Designing a Nanobody Against a GNAT Family Acetyltransferase

The target was an acetyltransferase of the GNAT family from Alphaproteobacteria. Its site combined a helix bearing acidic and aromatic side chains with neighbouring strands and loops. The binder was a nanobody of 124 residues, numbered sequentially rather than by an antibody scheme. All structures and binding outcomes here were computed, not measured.

Target sequence: MRPGAPTTRPSNASSPPCNPIEVRIADQLAGGAPPTSSSPIVRPAGAEDIPALAAIIRGVGLFSAEEADDFVASLPAALAESQDGRQWLVTSDGSGAALFQPEPAPGVWNMLFLGVLPASRRRGVGRDLVIAVERRTIELGARMLLIDTSSLPAMAPARALYAFLGYEQVAEIPDYWAVGDSKWTFRRVLS

Starting nanobody: QVKLEESGGGSVQTGGSLRLTCAASGRTSGLLVMGWFRQAPGKEREFVSGINYYLGFSGYADSVKGRFTISRDNAKNTVDLQMNSLKPEDTAIYYCAATTSARLSSDSEEYDYWGQGTQVTVSS

Modelled complex:
Amino acid sequence: MRPGAPTTRPSNASSPPCNPIEVRIADQLAGGAPPTSSSPIVRPAGAEDIPALAAIIRGVGLFSAEEADDFVASLPAALAESQDGRQWLVTSDGSGAALFQPEPAPGVWNMLFLGVLPASRRRGVGRDLVIAVERRTIELGARMLLIDTSSLPAMAPARALYAFLGYEQVAEIPDYWAVGDSKWTFRRVLS
Amino acid sequence: QVKLEESGGGSVQTGGSLRLTCAASGRTSGLLVMGWFRQAPGKEREFVSGINYYLGFSGYADSVKGRFTISRDNAKNTVDLQMNSLKPEDTAIYYCAATTSARLSSDSEEYDYWGQGTQVTVSS
Repeated sequence: MRPGAPTTRPSNASSPPCNPIEVRIADQLAGGAPPTSSSPIVRPAGAEDIPALAAIIRGVGLFSAEEADDFVASLPAALAESQDGRQWLVTSDGSGAALFQPEPAPGVWNMLFLGVLPASRRRGVGRDLVIAVERRTIELGARMLLIDTSSLPAMAPARALYAFLGYEQVAEIPDYWAVGDSKWTFRRVLS
Repeated sequence: QVKLEESGGGSVQTGGSLRLTCAASGRTSGLLVMGWFRQAPGKEREFVSGINYYLGFSGYADSVKGRFTISRDNAKNTVDLQMNSLKPEDTAIYYCAATTSARLSSDSEEYDYWGQGTQVTVSS
């Protein structure tokens, strides 16, 4: 996941968020409560999910309007034919989605994008998506899942979610996303 | 220390096709976006097309949508621009550009590395 400029979507009642995806996930964990039994089902995305994926891409605040338009325009081809083994999961109510792909090393996968709509915060959607990606990649023979994220202070709660789910930070690339915004790679052994 | 080399330029009649290739060499591991700009004499450099390697999407200027297709070769760090249904107004020097930023942008100032350019000429 490449975080962009901080977004205006809050991570909690008193502070504006810097990166809405990872801040929203951390909000859900900071409350301490697991998702209720009414949580939406996570499943592979299909062409019928493009409107929901578009809303998520536009709503996460990571992309300029131009970038979001381009990303959305690419979805029909991406969902019709996998590029580099990439796969999308989406919640059944369209509130969140994740994009992941295999790495060149056998059995290693990487979650490249995780997005949750603001209206679905505090419902455990981000946690459920990470768990669903783990289960899906295990079915595909994965031994390890990587998650790339931002080093910005606003992303600390999201990094705490990954730690809570058993991920360990294993790498840092300085200034990867922008000057002062490094890529931190988290890793979890799955099998 | 990234070097970009364009190839495939040349002359073609209106309605014809050309395929440009941009090859990146050197320290390419951090490149996340590659694309094409063009510049006609007396005009500003303008965005043509680009590809975001990280999230896997492409963008196109309105003037080329439906006629041009950008693609990449994952193994070679190359990007191709297939240009079909060429028009005289497509005549320009075409430049490959690349950046380590994960932002696919139509703003040339967002790109860190540039090739030398290749001439495309479309005659009536």

In the starting model, the binder's CDR2 residues Y54, L55 and F57 lay against a largely hydrophobic target surface that included F63, F71, L112 and W177. CDR1 reached the target's Y176, CDR3 met its E67 and W177, and framework residue R72 formed a salt bridge with its D84. Each variant was built on the best design so far and compared with it.

L55F, in CDR2, made predicted binding much stronger. The leucine had touched the target's F63, F71 and L112. In a shifted pose, phenylalanine met F63, F71 and F113 and kept the backbone hydrogen bond to the target's R86. A larger, flat side chain probably fitted these aromatic neighbours better. The mutation was carried forward.

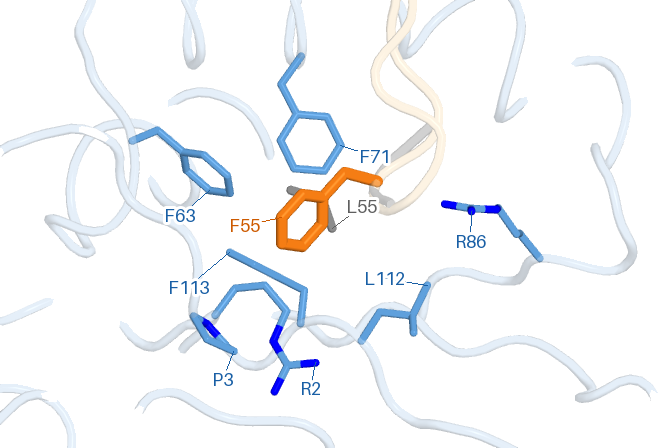
L55F near target F63, F71, R86, L112 and F113, with the old side chain gray, the new one orange and target residues blue. Only one of the repeated predictions is pictured each time, with dashes for its possible hydrogen bonds; the text counts only contacts that most of the models share.

The F55H+S58D+R103K variant's predicted affinity decreased sharply, and it could not be placed reliably on the target. Histidine brought polarity to the aromatic contact, while aspartate put a negative charge where CDR2 had grazed the target's D70. Either might have been costly, though neither was separated from the conservative CDR3 mutation.

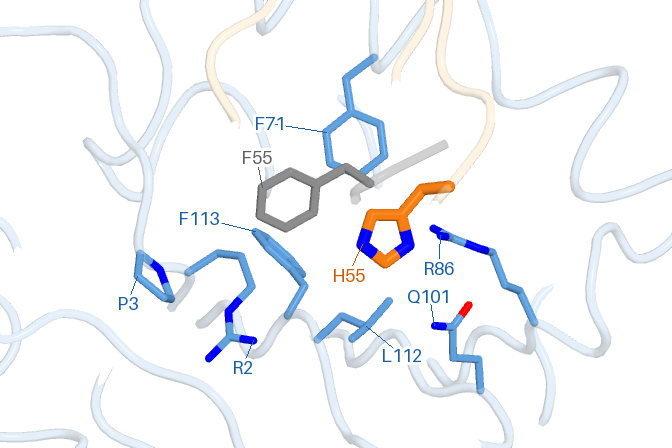
F55H near target F71, R86, L112 and F113, with the variant laid onto the earlier pose.

The modelled interaction between the target and the G59R+T100N variant suffered. Arginine replaced a CDR2 glycine that had scarcely reached the target's D70, and it formed salt bridges with E66 and D70. However, CDR3 lost both the faint contact of T100 with the target's Y176 and the backbone hydrogen bond from L104 to the target's E67. New charge pairs did not guarantee a better interface.

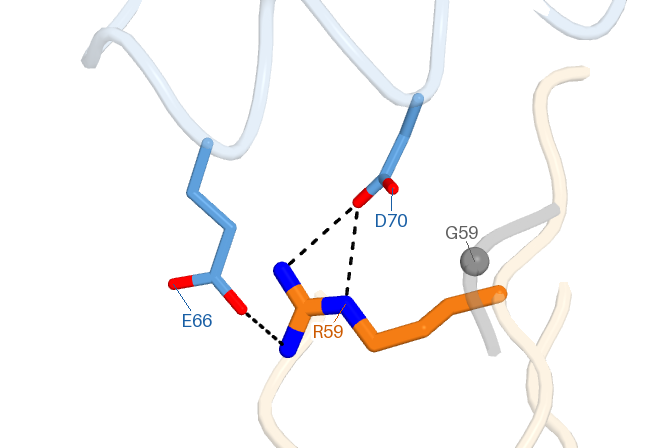
G59R beside target E66 and D70.

L32K+Y53L+S106R made predicted binding stronger. In CDR3, a serine hydrogen bond to the target's E66 gave way to arginine salt bridges with E66 and D70, a natural match for the acidic helix. The binder's F57 also gained contact with the target's F63 and E67. In CDR1, K32 still rested on the target's Y176, while position 53 in CDR2 lost its backbone hydrogen bond to the target's R86. No single mutation could be credited, and all three were kept.

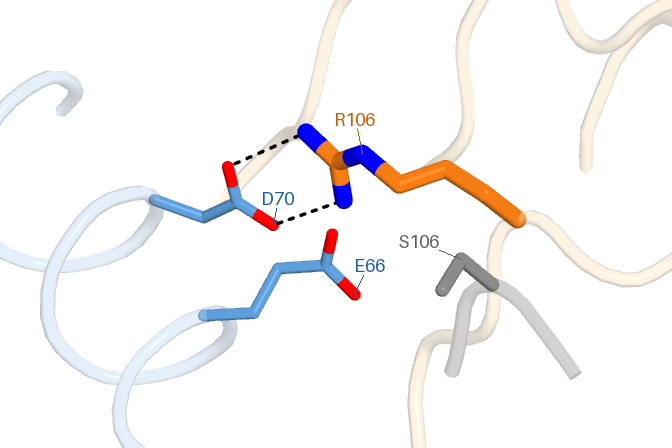
S106R beside target E66 and D70.

The Y54N variant's predicted affinity fell steeply. Tyrosine had lain against the target's L112 and W177, with a hydrogen bond to D148 and a backbone hydrogen bond to R86. Asparagine only brushed the surface, and the binder's S58 lost its backbone hydrogen bond to the target's S74. The short amide was apparently unable to fill the ring's space or reach its partners.

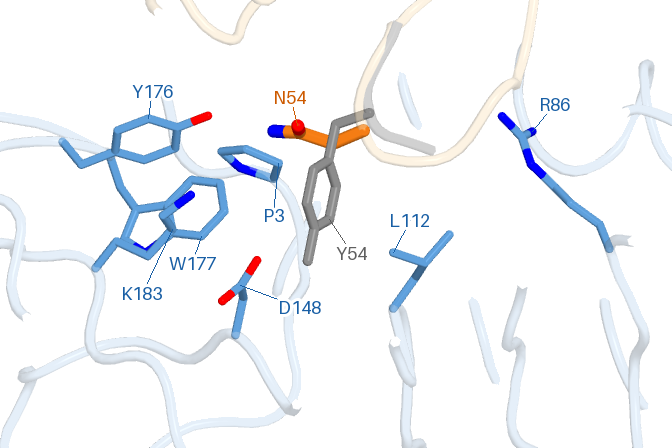
Y54N among target R86, L112, D148, Y176 and W177.

The modelled interaction with the G56P+L104A variant suffered badly. In CDR2, glycine had only skimmed the target's R86, whereas proline pressed against F71, R86 and L99. A104 preserved the CDR3 backbone bond to the target's E67. Yet the pose moved, Y54 and F55 lost their backbone bonds to the target's R86, and F55 left its F71. Proline's rigidity may have distorted the loop, although it was not tested alone.

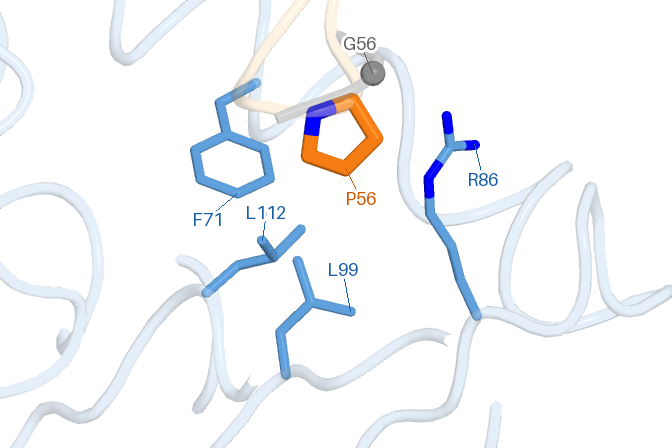
G56P near target F71, R86, L99 and L112.

F57Y+S58R+R106T made predicted binding much weaker, leaving no dependable pose. The variant added a hydroxyl to the ring lying against the target's F63 and F71, enlarged the residue bonded to its S74, and removed the arginine paired with its E66 and D70. Any of these could have contributed.

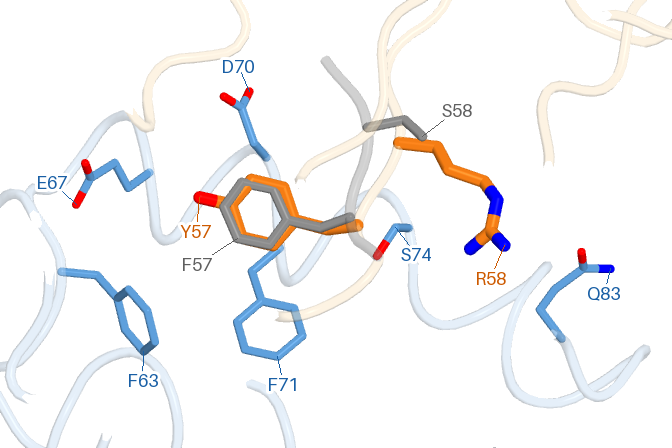
F57Y and S58R near target F63, E67, D70, F71 and S74.

The K32L+F55L+R106S variant's predicted affinity dropped greatly, again without a reliable pose. These reversions left only Y53L of the accepted mutations. Giving up both the ring at position 55 and the salt bridges at position 106 was a plausible cause.

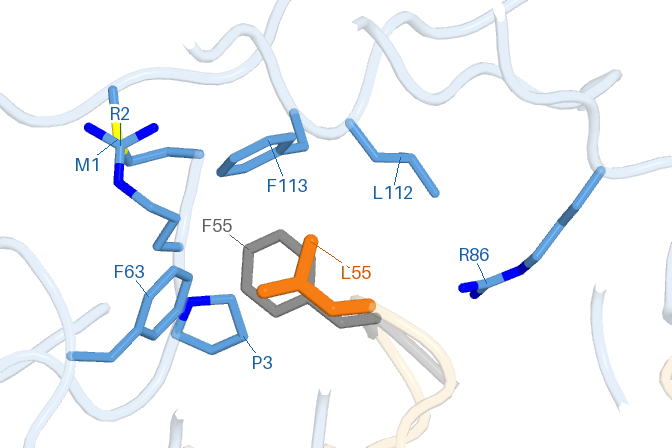
F55L near target F63, R86, L112 and F113.

The modelled interaction with the Y54F+R103Y+R106E variant deteriorated severely, and its placement was uncertain. Phenylalanine lacked the hydroxyl needed to bond with the target's D148, and tyrosine removed a positive charge near its E67. Glutamate would be expected to repel the target's E66 and D70. The separate costs remained unknown.

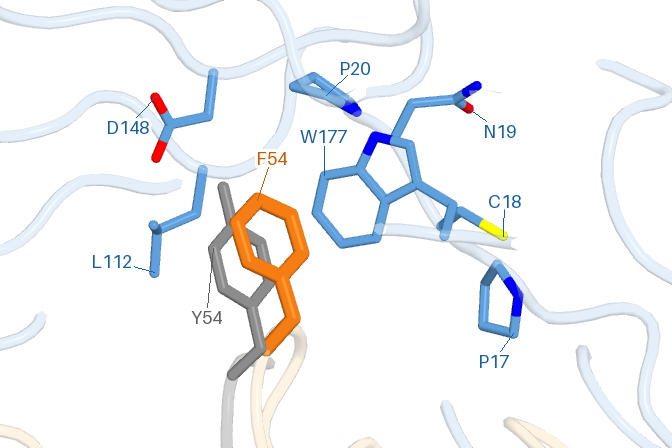
Y54F near target L112, D148 and W177.

S101K+A102F, both in CDR3, made predicted binding stronger. Alanine had made only glancing contact with the target's W177 and nearby residues, whereas phenylalanine settled against the tryptophan. Neither serine nor lysine at position 101 touched the target consistently. The pose shifted, and framework residue N74 lost its hydrogen bond to the target's D84. Aromatic packing was a likely explanation, though an indirect role for lysine remained possible. Both mutations were retained.

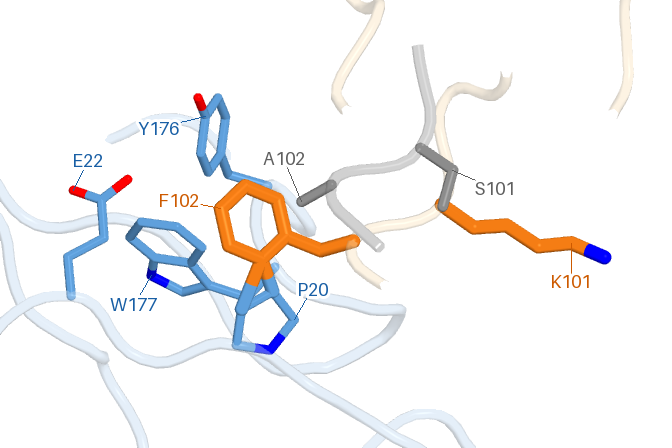
A102F and S101K near target P20, E22, Y176 and W177.

The G59F+F102Y variant's predicted affinity decreased markedly. F59 leaned on the target's D70, but Y102 did not maintain the contact with its W177. As the pose changed, the binder's K32, F57 and S58 lost their respective contacts with the target's Y176, F63 and S74. Either the bulk at position 59 or the added hydroxyl could have displaced the binder.

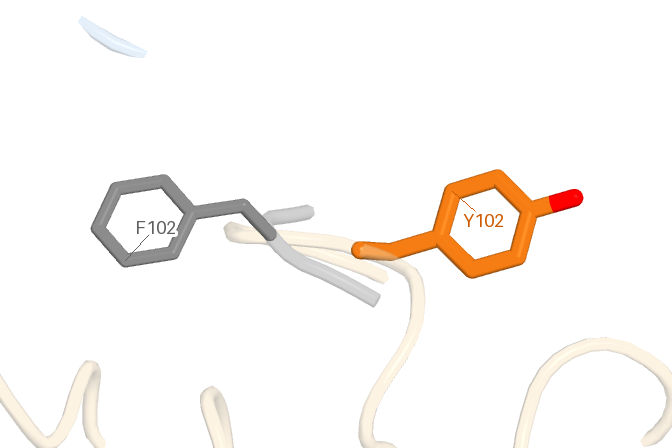
F102Y with the old binder laid onto the new pose, where no target residue is close enough to be drawn.

The modelled interaction with the K32W+F55W variant suffered heavily. W32 still touched the target's Y176, and W55 kept phenylalanine's partners, the target's F63, F71, R86, L112 and F113. The binder's N74 even regained its hydrogen bond. The contacts did not explain this result.

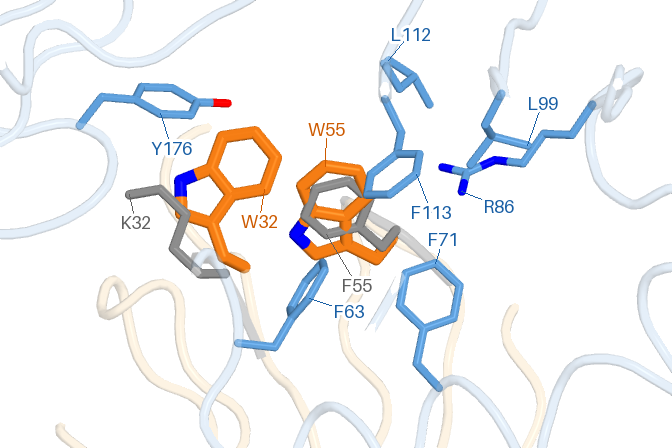
F55W and K32W near target F63, F71, L112, F113 and Y176.

G59N+F102G made predicted binding far weaker. Asparagine gained a hydrogen bond to the target's D70, but glycine had no ring to offer its W177. In the altered pose, L104 lost its backbone bond to the target's E67, and R106 lost its salt bridge to the target's D70. A more flexible CDR3 or competition for D70 might have been responsible.

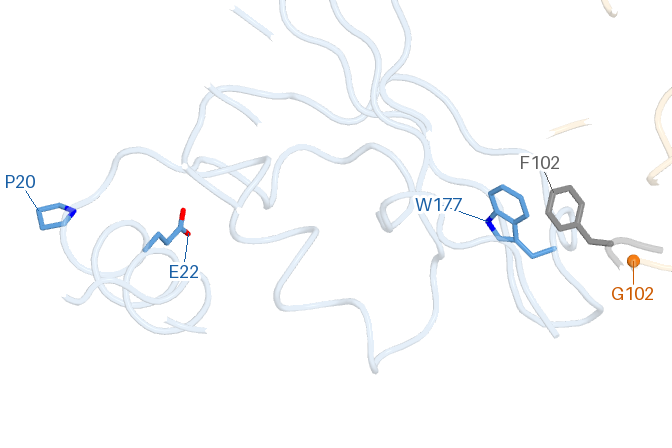
F102G near target P20, E22 and W177.

The F57H variant's predicted affinity decreased. Histidine stayed against the target's E67 and F71 and hydrogen-bonded to E67, but gave up F63 and D70. The pose shifted, and the binder's R103 lost a salt bridge with E67, although its N52 gained a hydrogen bond there. The new polar contacts apparently did not compensate.

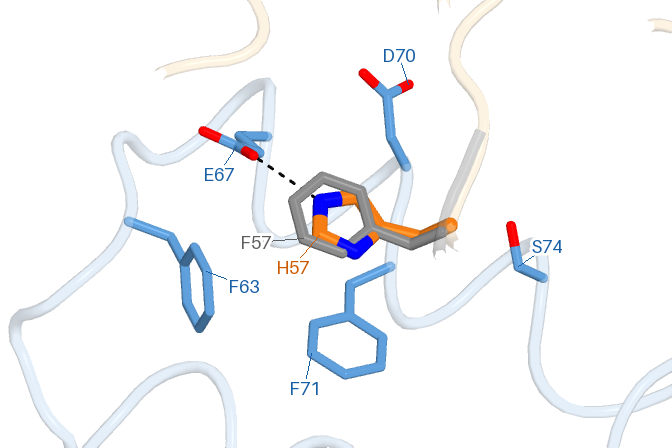
F57H among target F63, E67, D70, F71 and S74.

The modelled interaction with the Y54D+L104R variant worsened greatly, and no trustworthy pose emerged. Aspartate removed the ring and introduced a negative charge near the target's D148. This agreed with the Y54N result, although the arginine, at a position whose backbone had bonded to the target's E67, may also have mattered.

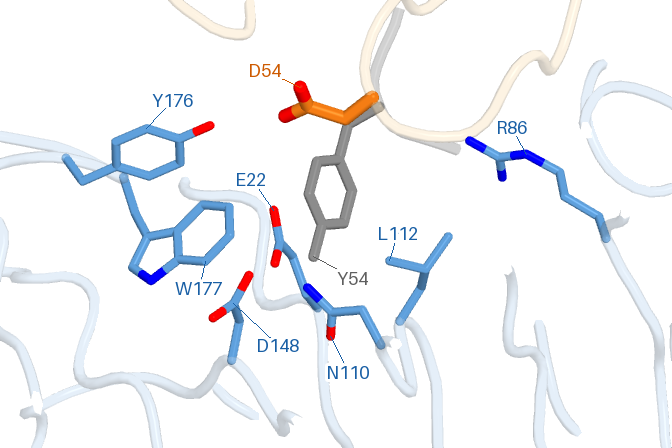
Y54D near target R86, L112, D148 and W177, with the variant laid onto the earlier pose.

G59S made predicted binding weaker. Serine added a hydrogen bond to the target's D70, and the binder's L53 and N74 also gained hydrogen bonds as the pose moved. These gains left the decline unexplained. Since every variant that replaced G59 fared worse, glycine's small size or backbone freedom may have been important.

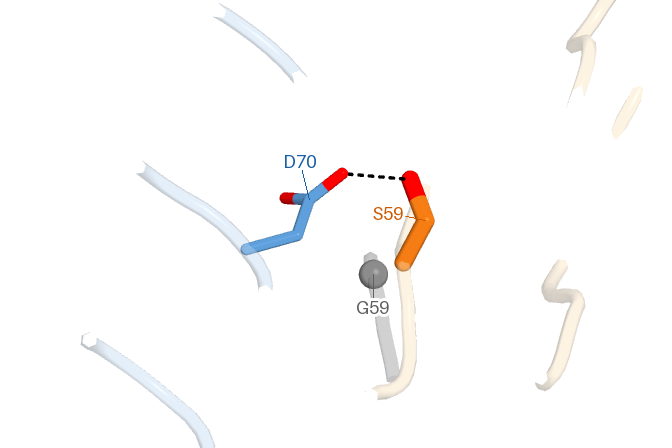
G59S beside target D70.

The F55Y variant's predicted affinity was essentially maintained. Tyrosine kept the contacts with the target's F63, F71, L112 and F113 and the backbone bond to R86, although the binder's R103 lost its salt bridge. The hydroxyl seemed to be tolerated without benefit, and phenylalanine stayed.

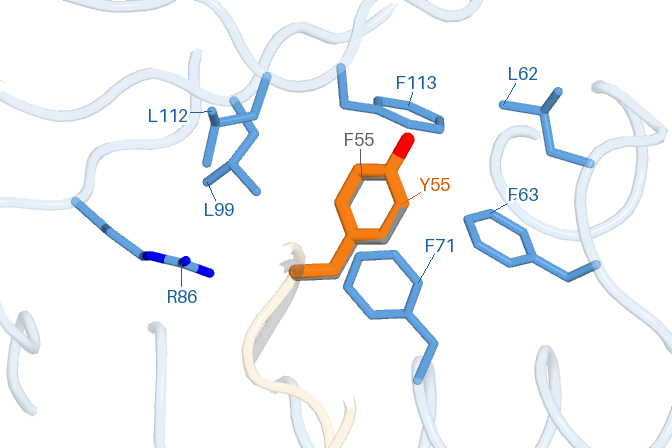
F55Y among target F63, F71, R86, L112 and F113.

The modelled interaction with the R106Y variant suffered greatly. Arginine had formed salt bridges with the target's E66 and D70, whereas tyrosine hardly reached D70 and the pose shifted. This single mutation supported the inference that the acidic helix favored a long, positively charged partner.

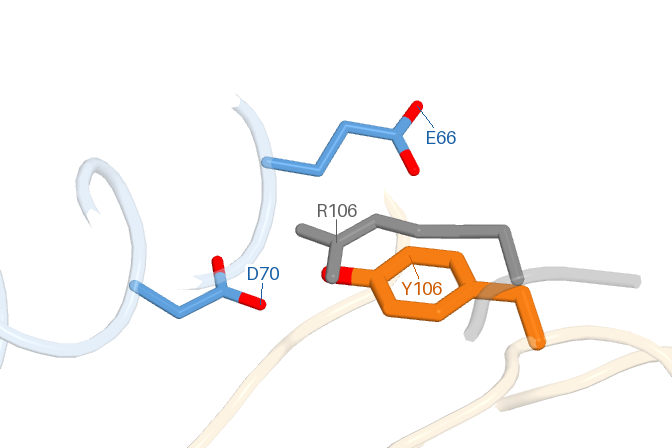
R106Y beside target E66 and D70.

The best design overall therefore carried L32K+Y53L+L55F+S101K+A102F+S106R. Its interface was modelled with confidence, and its predicted binding was far stronger than that of the starting nanobody.

Final nanobody: QVKLEESGGGSVQTGGSLRLTCAASGRTSGLKVMGWFRQAPGKEREFVSGINLYFGFSGYADSVKGRFTISRDNAKNTVDLQMNSLKPEDTAIYYCAATTKFRLSRDSEEYDYWGQGTQVTVSS

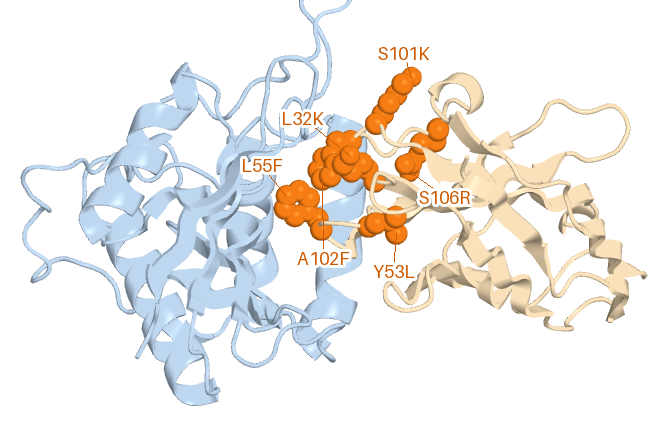
The final complex, with the target pale blue, the binder pale orange and the side chains that differ from the start shown as orange spheres.

For this target, the predictions favored an aromatic CDR2 supported by a positively charged CDR3. They favored tyrosine at binder position 54, against the target's L112, D148 and W177, and phenylalanine or tyrosine at 55, against its F63, F71, L112 and F113, with both backbones bonded to its R86. Phenylalanine suited position 57 and, on less direct evidence, position 102 beside the target's W177. Arginine at 106 matched the target's E66 and D70, while the binder's R103 and L104 backbone engaged E67. The predictions argued against short polar residues at 54, histidine at 57, loss of the charge at 106, replacement of G59 and, more tentatively, proline at 56. Extra hydrogen bonds or salt bridges were no reliable gain when they came with a disturbance of this arrangement.